Student: What chemical problem does this site pose? The target is a DUF721 domain-containing protein from a Candidatus Saccharibacteria bacterium, and the binder is a nanobody.

Target: MTNSIADLLPKERFEEPSEVRIIKDFIWKNYQQTAKVSVHTTQIIIQVPSSALAGALRVHLHNLQQLCQTNKRLILRIGS

Starting binder: EVQLVESGGGLVQAGGSLRLSCVASGITLGGFGMAWYRQPPGNERDWVATIFEEILRYADSVKGRFTVSRDNAKNTLYLQMNSLEPEDTATYYCWDLKHPIWGQGTLVTVSS

In silico complex, binder last:
């Protein structure tokens, strides 16, 4: 029986990163807004629809890092 | 209007325990996020712990000694502090992540 390429891949590739769900849930529950969140090697990019939301989130970035258990920099960007 | 009132502080000997309470009014505690901070005398506020939904996180300096919990029926956040050390001396504040306001805090003094 031969192994498929999928059997050799880390299981992380088959699950949405928990950081993405935590940050999206935080923004939704606190602000009733949606955000695009992407996880990169050294940073997590949080793209939000307005400067007002970005400003509100800035005071929570440390708590978000702790919730995610990450050392990555959380970067706020404005964009639709 | 949203208000947070901390209580339960006091003078305690090293190794002792205290339970702090934070009562919220004007909001219903739930799936939002809450945090505990502390401000040692003459220093900046330090993060202690955060609770969001079922996720609990603690600063390394308090992990294993402090426990956060909440009672939704009483709209109250708790901080159980065990094995207290003089370095834990600070004014303790709760902080609501939805409505980022500070209360007056409750002073904890740990003597050796």
């Amino acid at each position: 029986m031969t192994n498929s390429i999928a059997d050799l891949l880390p299981k992380e590739r088959f699950e949405e990163p928990s950081e993405v769900r935590i940050i999206k849930d935080f923004i939704w529950k606190n602000y009733q807004q949606t955000a695009k969140v992407s996880v990169h090697t050294t940073q997590i990019i949080i793209q939000v629809p307005s400067s007002a939301l970005a400003g509100a989130l800035r005071v929570h970035l440390h708590n978000l890092q702790q919730l995610c258990q990450t050392n990555k920099r959380l970067i706020l960007r404005i964009g639709s | 209007e949203v208000q947070l009132v901390e209580s339960g502080g006091g003078l305690v000997q090293a190794g002792g325990s205290l339970r702090l309470s934070c009562v919220a009014s004007g909001i219903t505690l739930g799936g939002f996020g809450m945090a505990w901070y502390r401000q040692p005398p003459g220093n900046e506020r330090d993060w202690v712990a955060t609770i969001f939904e079922e996720i609990l996180r603690y600063a390394d300096s308090v992990k294993g000694r402090f426990t956060v919990s909440r009672d939704n029926a009483k709209n109250t956040l708790y901080l159980q502090m065990n094995s207290l050390e003089p370095e834990d001396t600070a004014t303790y504040y709760c902080w609501d992540l939805k409505h980022p306001i500070w209360g007056q805090g409750t002073l904890v003094t740990v003597s050796s």

Tutor: The site is mostly helical and mixes greasy side chains with charged and polar ones, so a binder must cover the former without stranding the latter away from water. Every structure and binding outcome here is a computational prediction, not a measurement. Numbering runs sequentially along each chain, without an antibody scheme. The starting binder, our first parent sequence, has no reliable pose.

Student: Does T50->Y + R57->K, in CDR2, favour or disfavour binding?

Tutor: It is predicted to disfavour binding. It enlarges a small hydroxyl side chain and swaps one positive group for another, but neither version docks convincingly, so contacts cannot explain the loss.

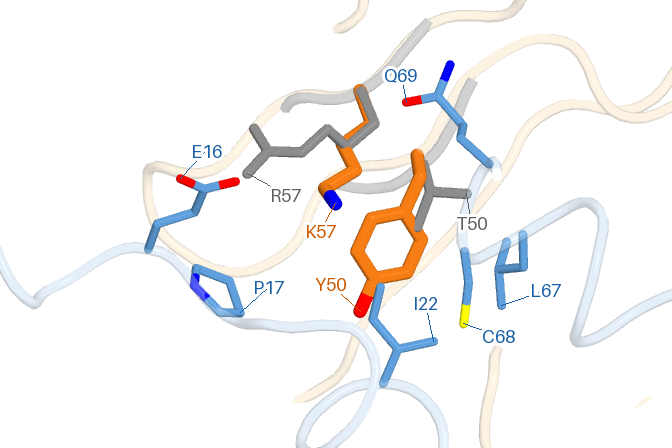
Binder changes T50->Y + R57->K near target I22, L67 and Q69, with the old binder overlaid on the new pose, old side chains gray, new ones orange and target residues blue. Throughout, dashed lines are the polar contacts of just the one model drawn; the description keeps to bonds found in a majority of the models.

Student: Is G31->A + E53->G + L97->I, one change per CDR, a gain-of-binding variant?

Tutor: No, it is expected to lose binding. It adds a methyl, removes an acid and moves a branch closer to the backbone. With the pose still unsettled, the cause is unclear, and the parent sequence stays.

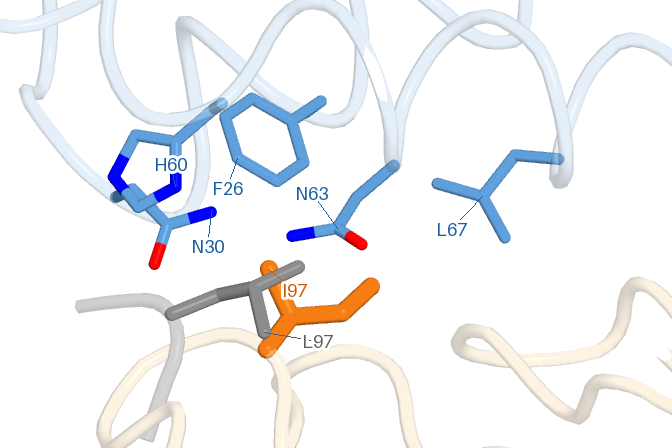
Binder change L97->I near target F26, H60 and N63.

Student: Is I55->L + L97->M a poorer binder than the parent sequence?

Tutor: No, it is predicted to be a far better one, and becomes the parent sequence. A defined pose appears. L55 in CDR2 rests against target I22 and L67, while M97 in CDR3 lies against target F26, H60 and N63, its backbone hydrogen bonding to H60. Leucine's more distant branch and methionine's flexible chain may fit these surfaces better, though their contributions cannot be separated.

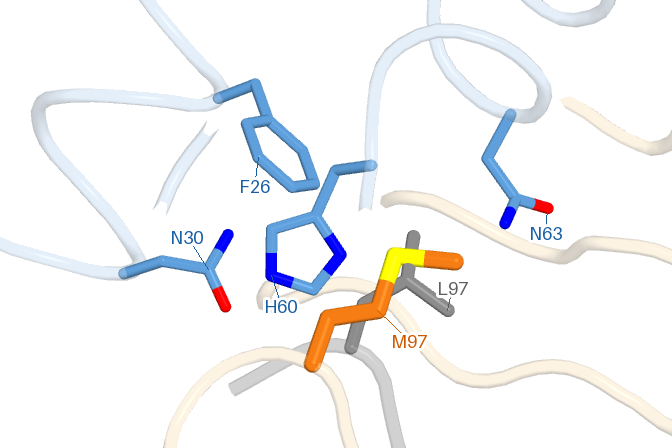
Binder change L97->M near target F26, H60 and N63.

Student: What does G33->A + A35->Y + F52->S do to binding?

Tutor: It strongly disfavours predicted binding. In the parent, G33 and A35 of CDR1 graze target N30 and N63 respectively, and F52 of CDR2 covers target D25, F26, K29 and L67. The variant has no dependable pose, perhaps because it adds bulk at two close approaches while removing a broad ring.

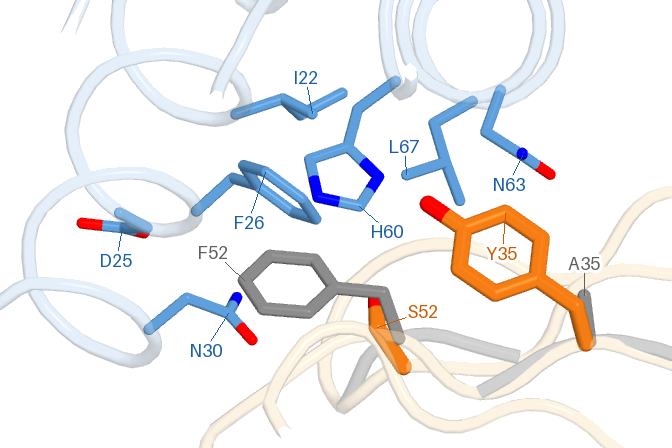
Binder changes F52->S and A35->Y on the parent's pose, near target F26, N30, N63 and L67.

Student: Should F52->I + R57->Q count as a gain of binding?

Tutor: No, the model gives a large loss, and the pose becomes uncertain. Binder R57 lies along target Q66, L67 and Q69 and hydrogen bonds to the backbones of Q66 and L67. Glutamine has less reach and no charge, and isoleucine lacks F52's flat face, so either could be responsible.

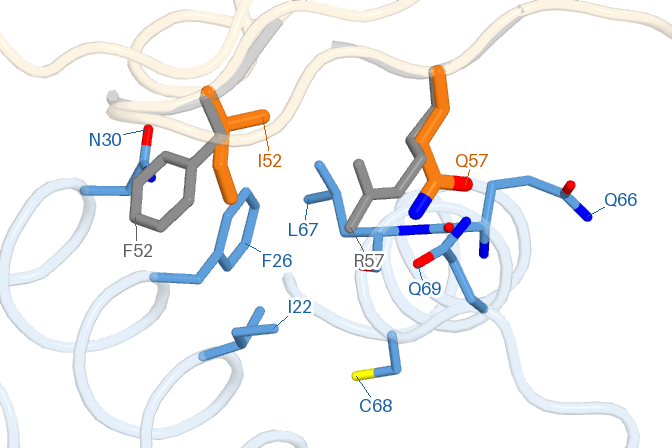
Binder changes F52->I + R57->Q on the parent's pose, near target F26, Q66, L67 and Q69.

Student: Does G31->D + E53->S make a poorer binder?

Tutor: No, a better one by prediction, and it is the new parent sequence. Binder E53 formed a salt bridge with target K29 but sat near the like-charged target D25. S53 hydrogen bonds to K29 without that repulsion, a plausible benefit. Binder D31, like the glycine before it, only brushes K29.

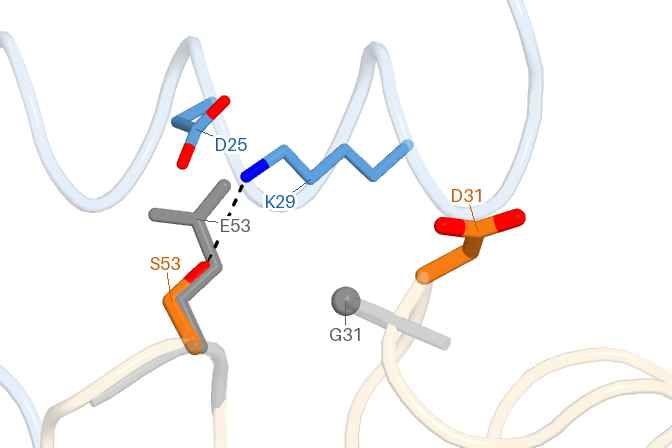
Binder changes G31->D + E53->S near target D25 and K29.

Student: Does F32->I + P100->N favour binding?

Tutor: It is computed to disfavour it. Binder F32 in CDR1 skims target K29 and N30, and isoleucine skims only N30. Position 100 in CDR3 has no lasting target contact either way. Losing proline might loosen that loop, but the contacts explain little.

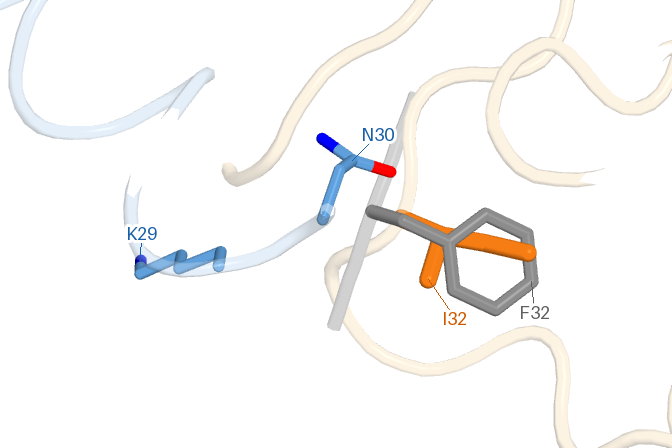
Binder change F32->I near target K29 and N30.

Student: Is F32->I + L56->K a gain-of-binding variant?

Tutor: No, it is predicted to lose binding. Binder I32 now presses against target N30, and position 56 in CDR2 has no persistent contact before or after. Backbone hydrogen bonds also appear from binder G33 to target N30 and from binder M97 to target Y31, so the contacts do not account for the loss.

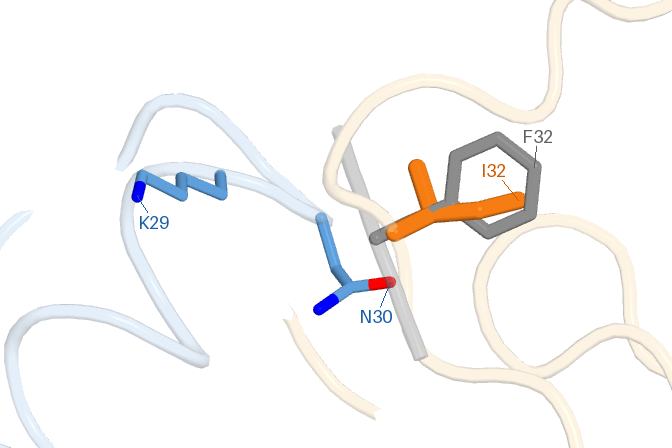
Binder change F32->I beside target K29 and N30.

Student: Is F32->I + L56->K + W95->S poorer than the parent sequence?

Tutor: No, it is modelled as a better binder, and all three changes carry forward. Only W95->S distinguishes it from the previous design, so that change makes the difference in this background. Yet W95, in CDR3, lay against target V59 and H60, and serine makes no lasting contact. Perhaps removing the bulky ring lets the binder settle differently.

I32 lightly touches target K29 and N30, K56 stays off the target, and the same two backbone bonds appear. Binder S53 loses its hydrogen bond to target K29, while binder D31 now forms a salt bridge there.

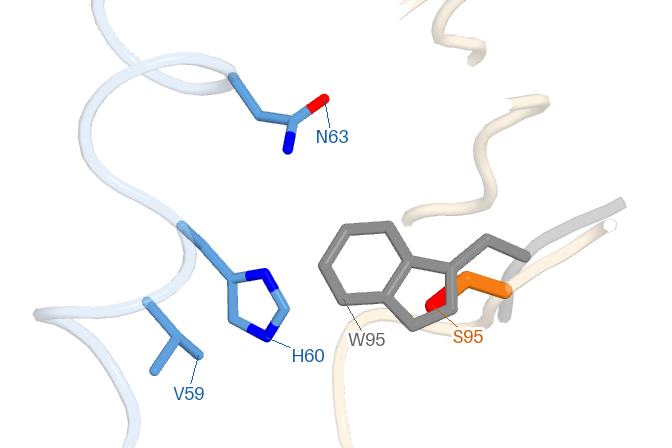
Binder change W95->S near target V59, H60 and N63.

Student: How does D31->S + D96->F affect binding?

Tutor: It is expected to disfavour binding strongly, and no reliable pose remains. Serine cannot keep D31's salt bridge to target K29. Binder D96, in CDR3, only grazed target H60, and a large ring might crowd that spot. Both changes remove a negative charge.

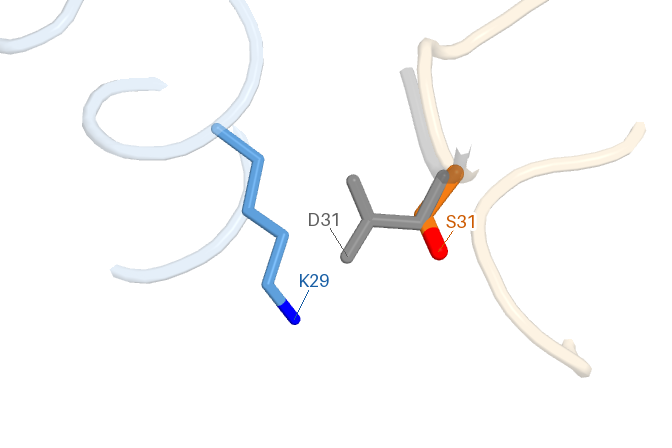
Binder change D31->S on the parent's pose, near target K29.

Student: Should D31->F + K98->T be considered a gain of binding?

Tutor: No, predicted binding falls sharply and docking becomes uncertain. Phenylalanine offers target K29 no countercharge. Binder K98 in CDR3 brushes target N30, Y31 and Q32, and threonine is much shorter. The lost salt bridge is a reasonable suspect, but it is not isolated.

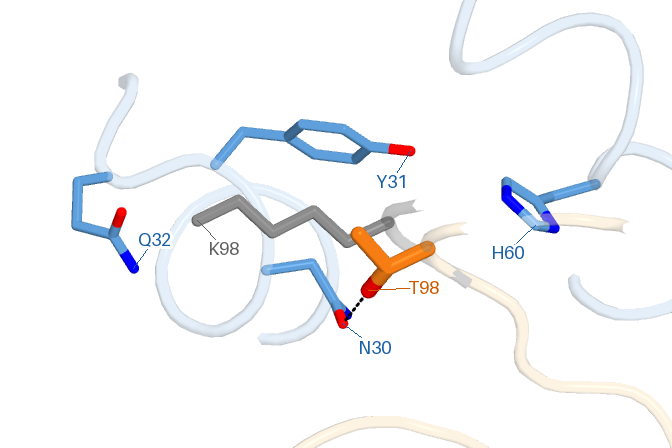
Binder change K98->T near target N30, Y31 and Q32.

Student: Is F52->V + M97->Q a poorer binder?

Tutor: Yes, far poorer in the prediction, with no convincing pose. Binder F52 and M97 both lie against target F26. Valine shrinks one, and glutamine makes the other polar at a similar length, which probably leaves that hydrophobic patch poorly covered.

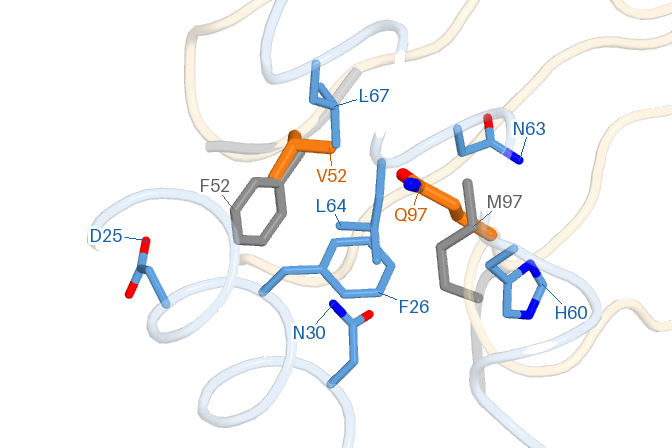
Binder changes F52->V + M97->Q on the parent's pose, near target F26, H60, N63 and L67.

Student: Does G33->V + F52->H + R57->P favour or disfavour binding?

Tutor: It disfavours modelled binding heavily, leaving the pose unresolved. Valine adds bulk where G33's backbone bonds to target N30, histidine brings a more polar ring to target F26 and L67, and proline cannot supply R57's hydrogen bonds. Any of these might suffice.

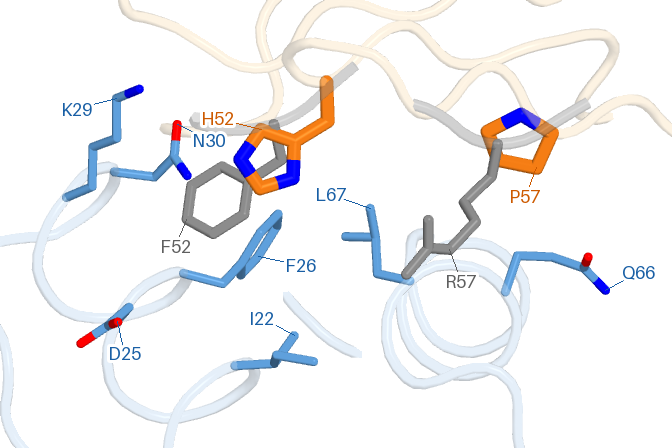
Binder changes F52->H and R57->P near target F26, Q66 and L67.

Student: Does D31->E + I32->Q gain binding?

Tutor: No, it is predicted to lose a great deal, although it still docks. Binder E31 keeps the charge but only grazes target K29, without the salt bridge. Binder Q32 skims target K29 and N30 much as isoleucine did. This suggests that the acid's length matters as well as its charge, though glutamine may share the blame.

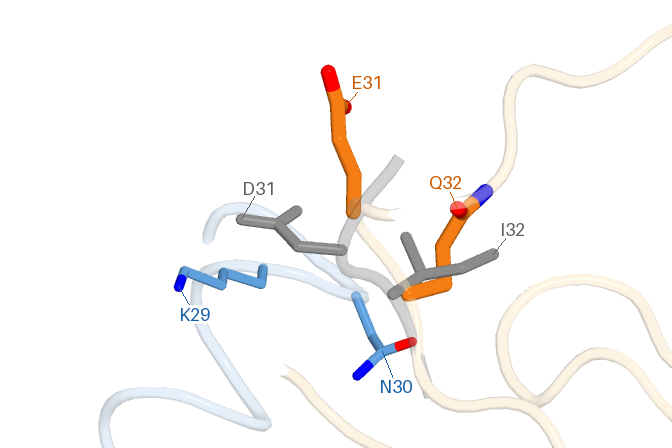
Binder changes D31->E + I32->Q near target K29 and N30.

Student: Is D31->G + I32->F poorer than the parent sequence?

Tutor: Yes, the computed binding is far poorer. Both positions return to their starting residues. Binder F32 rests on target N30 and binder S53 regains its hydrogen bond to target K29, but glycine gives up the salt bridge, and those additions apparently do not compensate.

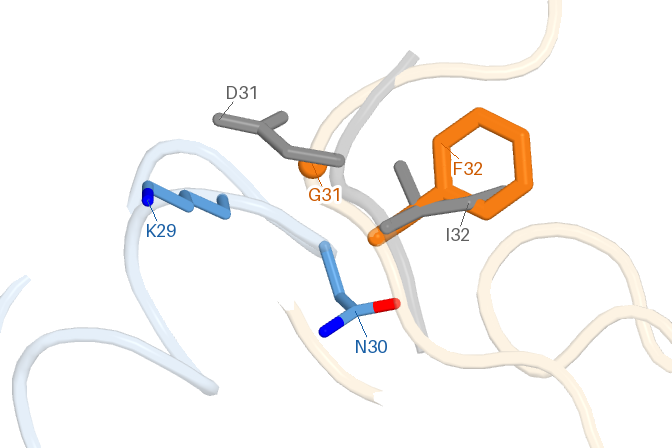
Binder changes D31->G + I32->F near target K29 and N30.

Student: Which way does I32->F + L55->M move binding?

Tutor: It is predicted to disfavour binding. Binder M55 covers target I22 and L67 as leucine did, F32 rests on target N30, and S53 again bonds to target K29, so the contacts show no clear cause. The loss is smaller than when I32->F accompanied D31->G, which hints that keeping the aspartate helps.

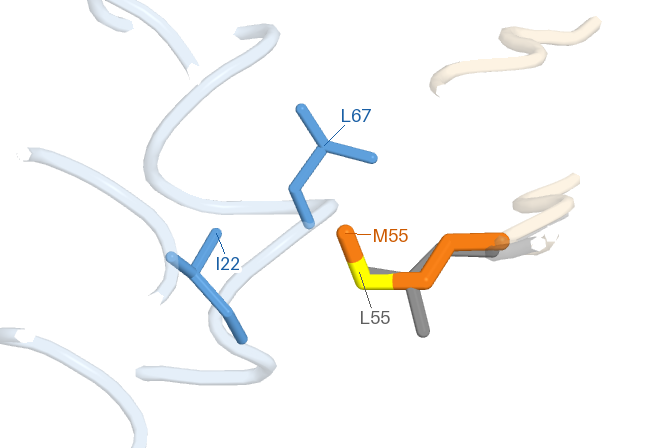
Binder change L55->M near target I22 and L67.

Student: Is G33->Q + L55->I a gain-of-binding variant?

Tutor: No, a large loss is expected, with no trustworthy pose. Glutamine may obstruct the backbone's approach to target N30, and isoleucine's earlier branch may fit target I22 and L67 less well. Every design with I55 lacks a reliable pose, but so does every replacement of G33.

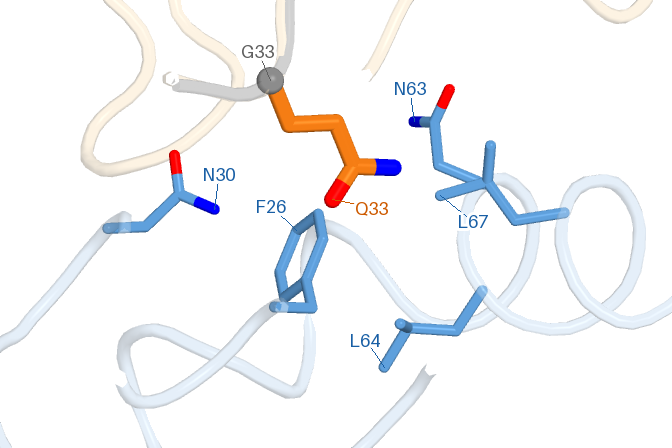
Binder change G33->Q on the parent's pose, near target F26, N30 and N63.

Student: Does D31->Q + I32->Q + K98->Y make a poorer binder?

Tutor: Yes, far poorer by prediction, and it no longer docks convincingly. A neutral amide cannot replace D31's salt bridge to target K29. The other changes add a polar group near target N30 and a ring where binder K98 brushed target N30, Y31 and Q32. Their separate effects are unknown.

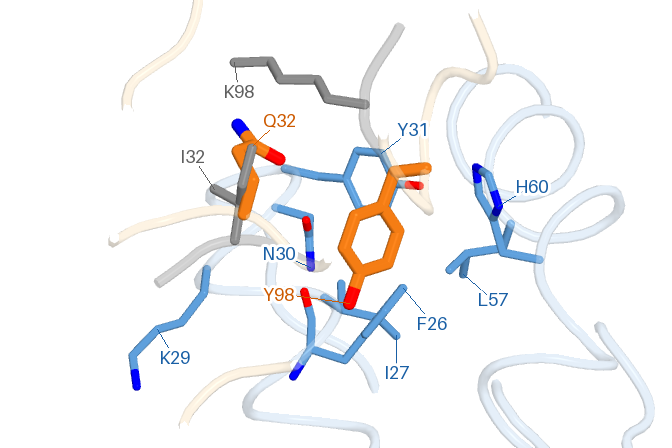
Binder changes I32->Q and K98->Y on the parent's pose, near target K29, N30 and Y31.

Student: Which design is best overall?

Tutor: The one carrying G31->D + F32->I + E53->S + I55->L + L56->K + W95->S + L97->M. It is predicted to bind far better than the start, with moderate confidence in its interface.

Final binder: EVQLVESGGGLVQAGGSLRLSCVASGITLGDIGMAWYRQPPGNERDWVATIFSELKRYADSVKGRFTVSRDNAKNTLYLQMNSLEPEDTATYYCSDMKHPIWGQGTLVTVSS

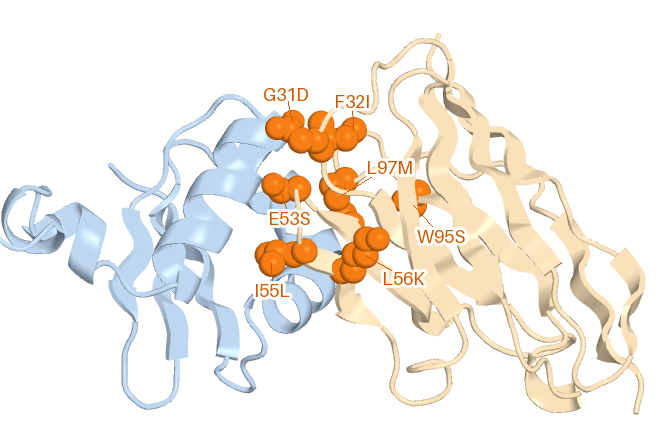
The final complex, with the target pale blue, the binder pale orange and side chains that differ from the start as orange spheres.

Student: So what does this target want from a binder?

Tutor: The predictions favour hydrophobic cover for target I22, F26 and L67, supplied by an aromatic ring at binder position 52, leucine at 55 and a flexible methionine at 97. Around that, they favour a short acid at binder 31 for target K29, glycine at 33 for a backbone bond to target N30, and arginine at 57 for the backbones of target Q66 and L67. Binder Y37 and T50 also hydrogen bond to target N63, and binder W47 lies against target H62 and Q66, though the framework residues Y37 and W47 were never varied.

They lean against an acid at binder 53 beside target D25, added bulk at 33, smaller or more polar residues at 52, and losing the aspartate at 31. With I32 and K56 present, they prefer serine to tryptophan at 95, even though it touches less. Most changes came in groups, so these preferences are largely inferences.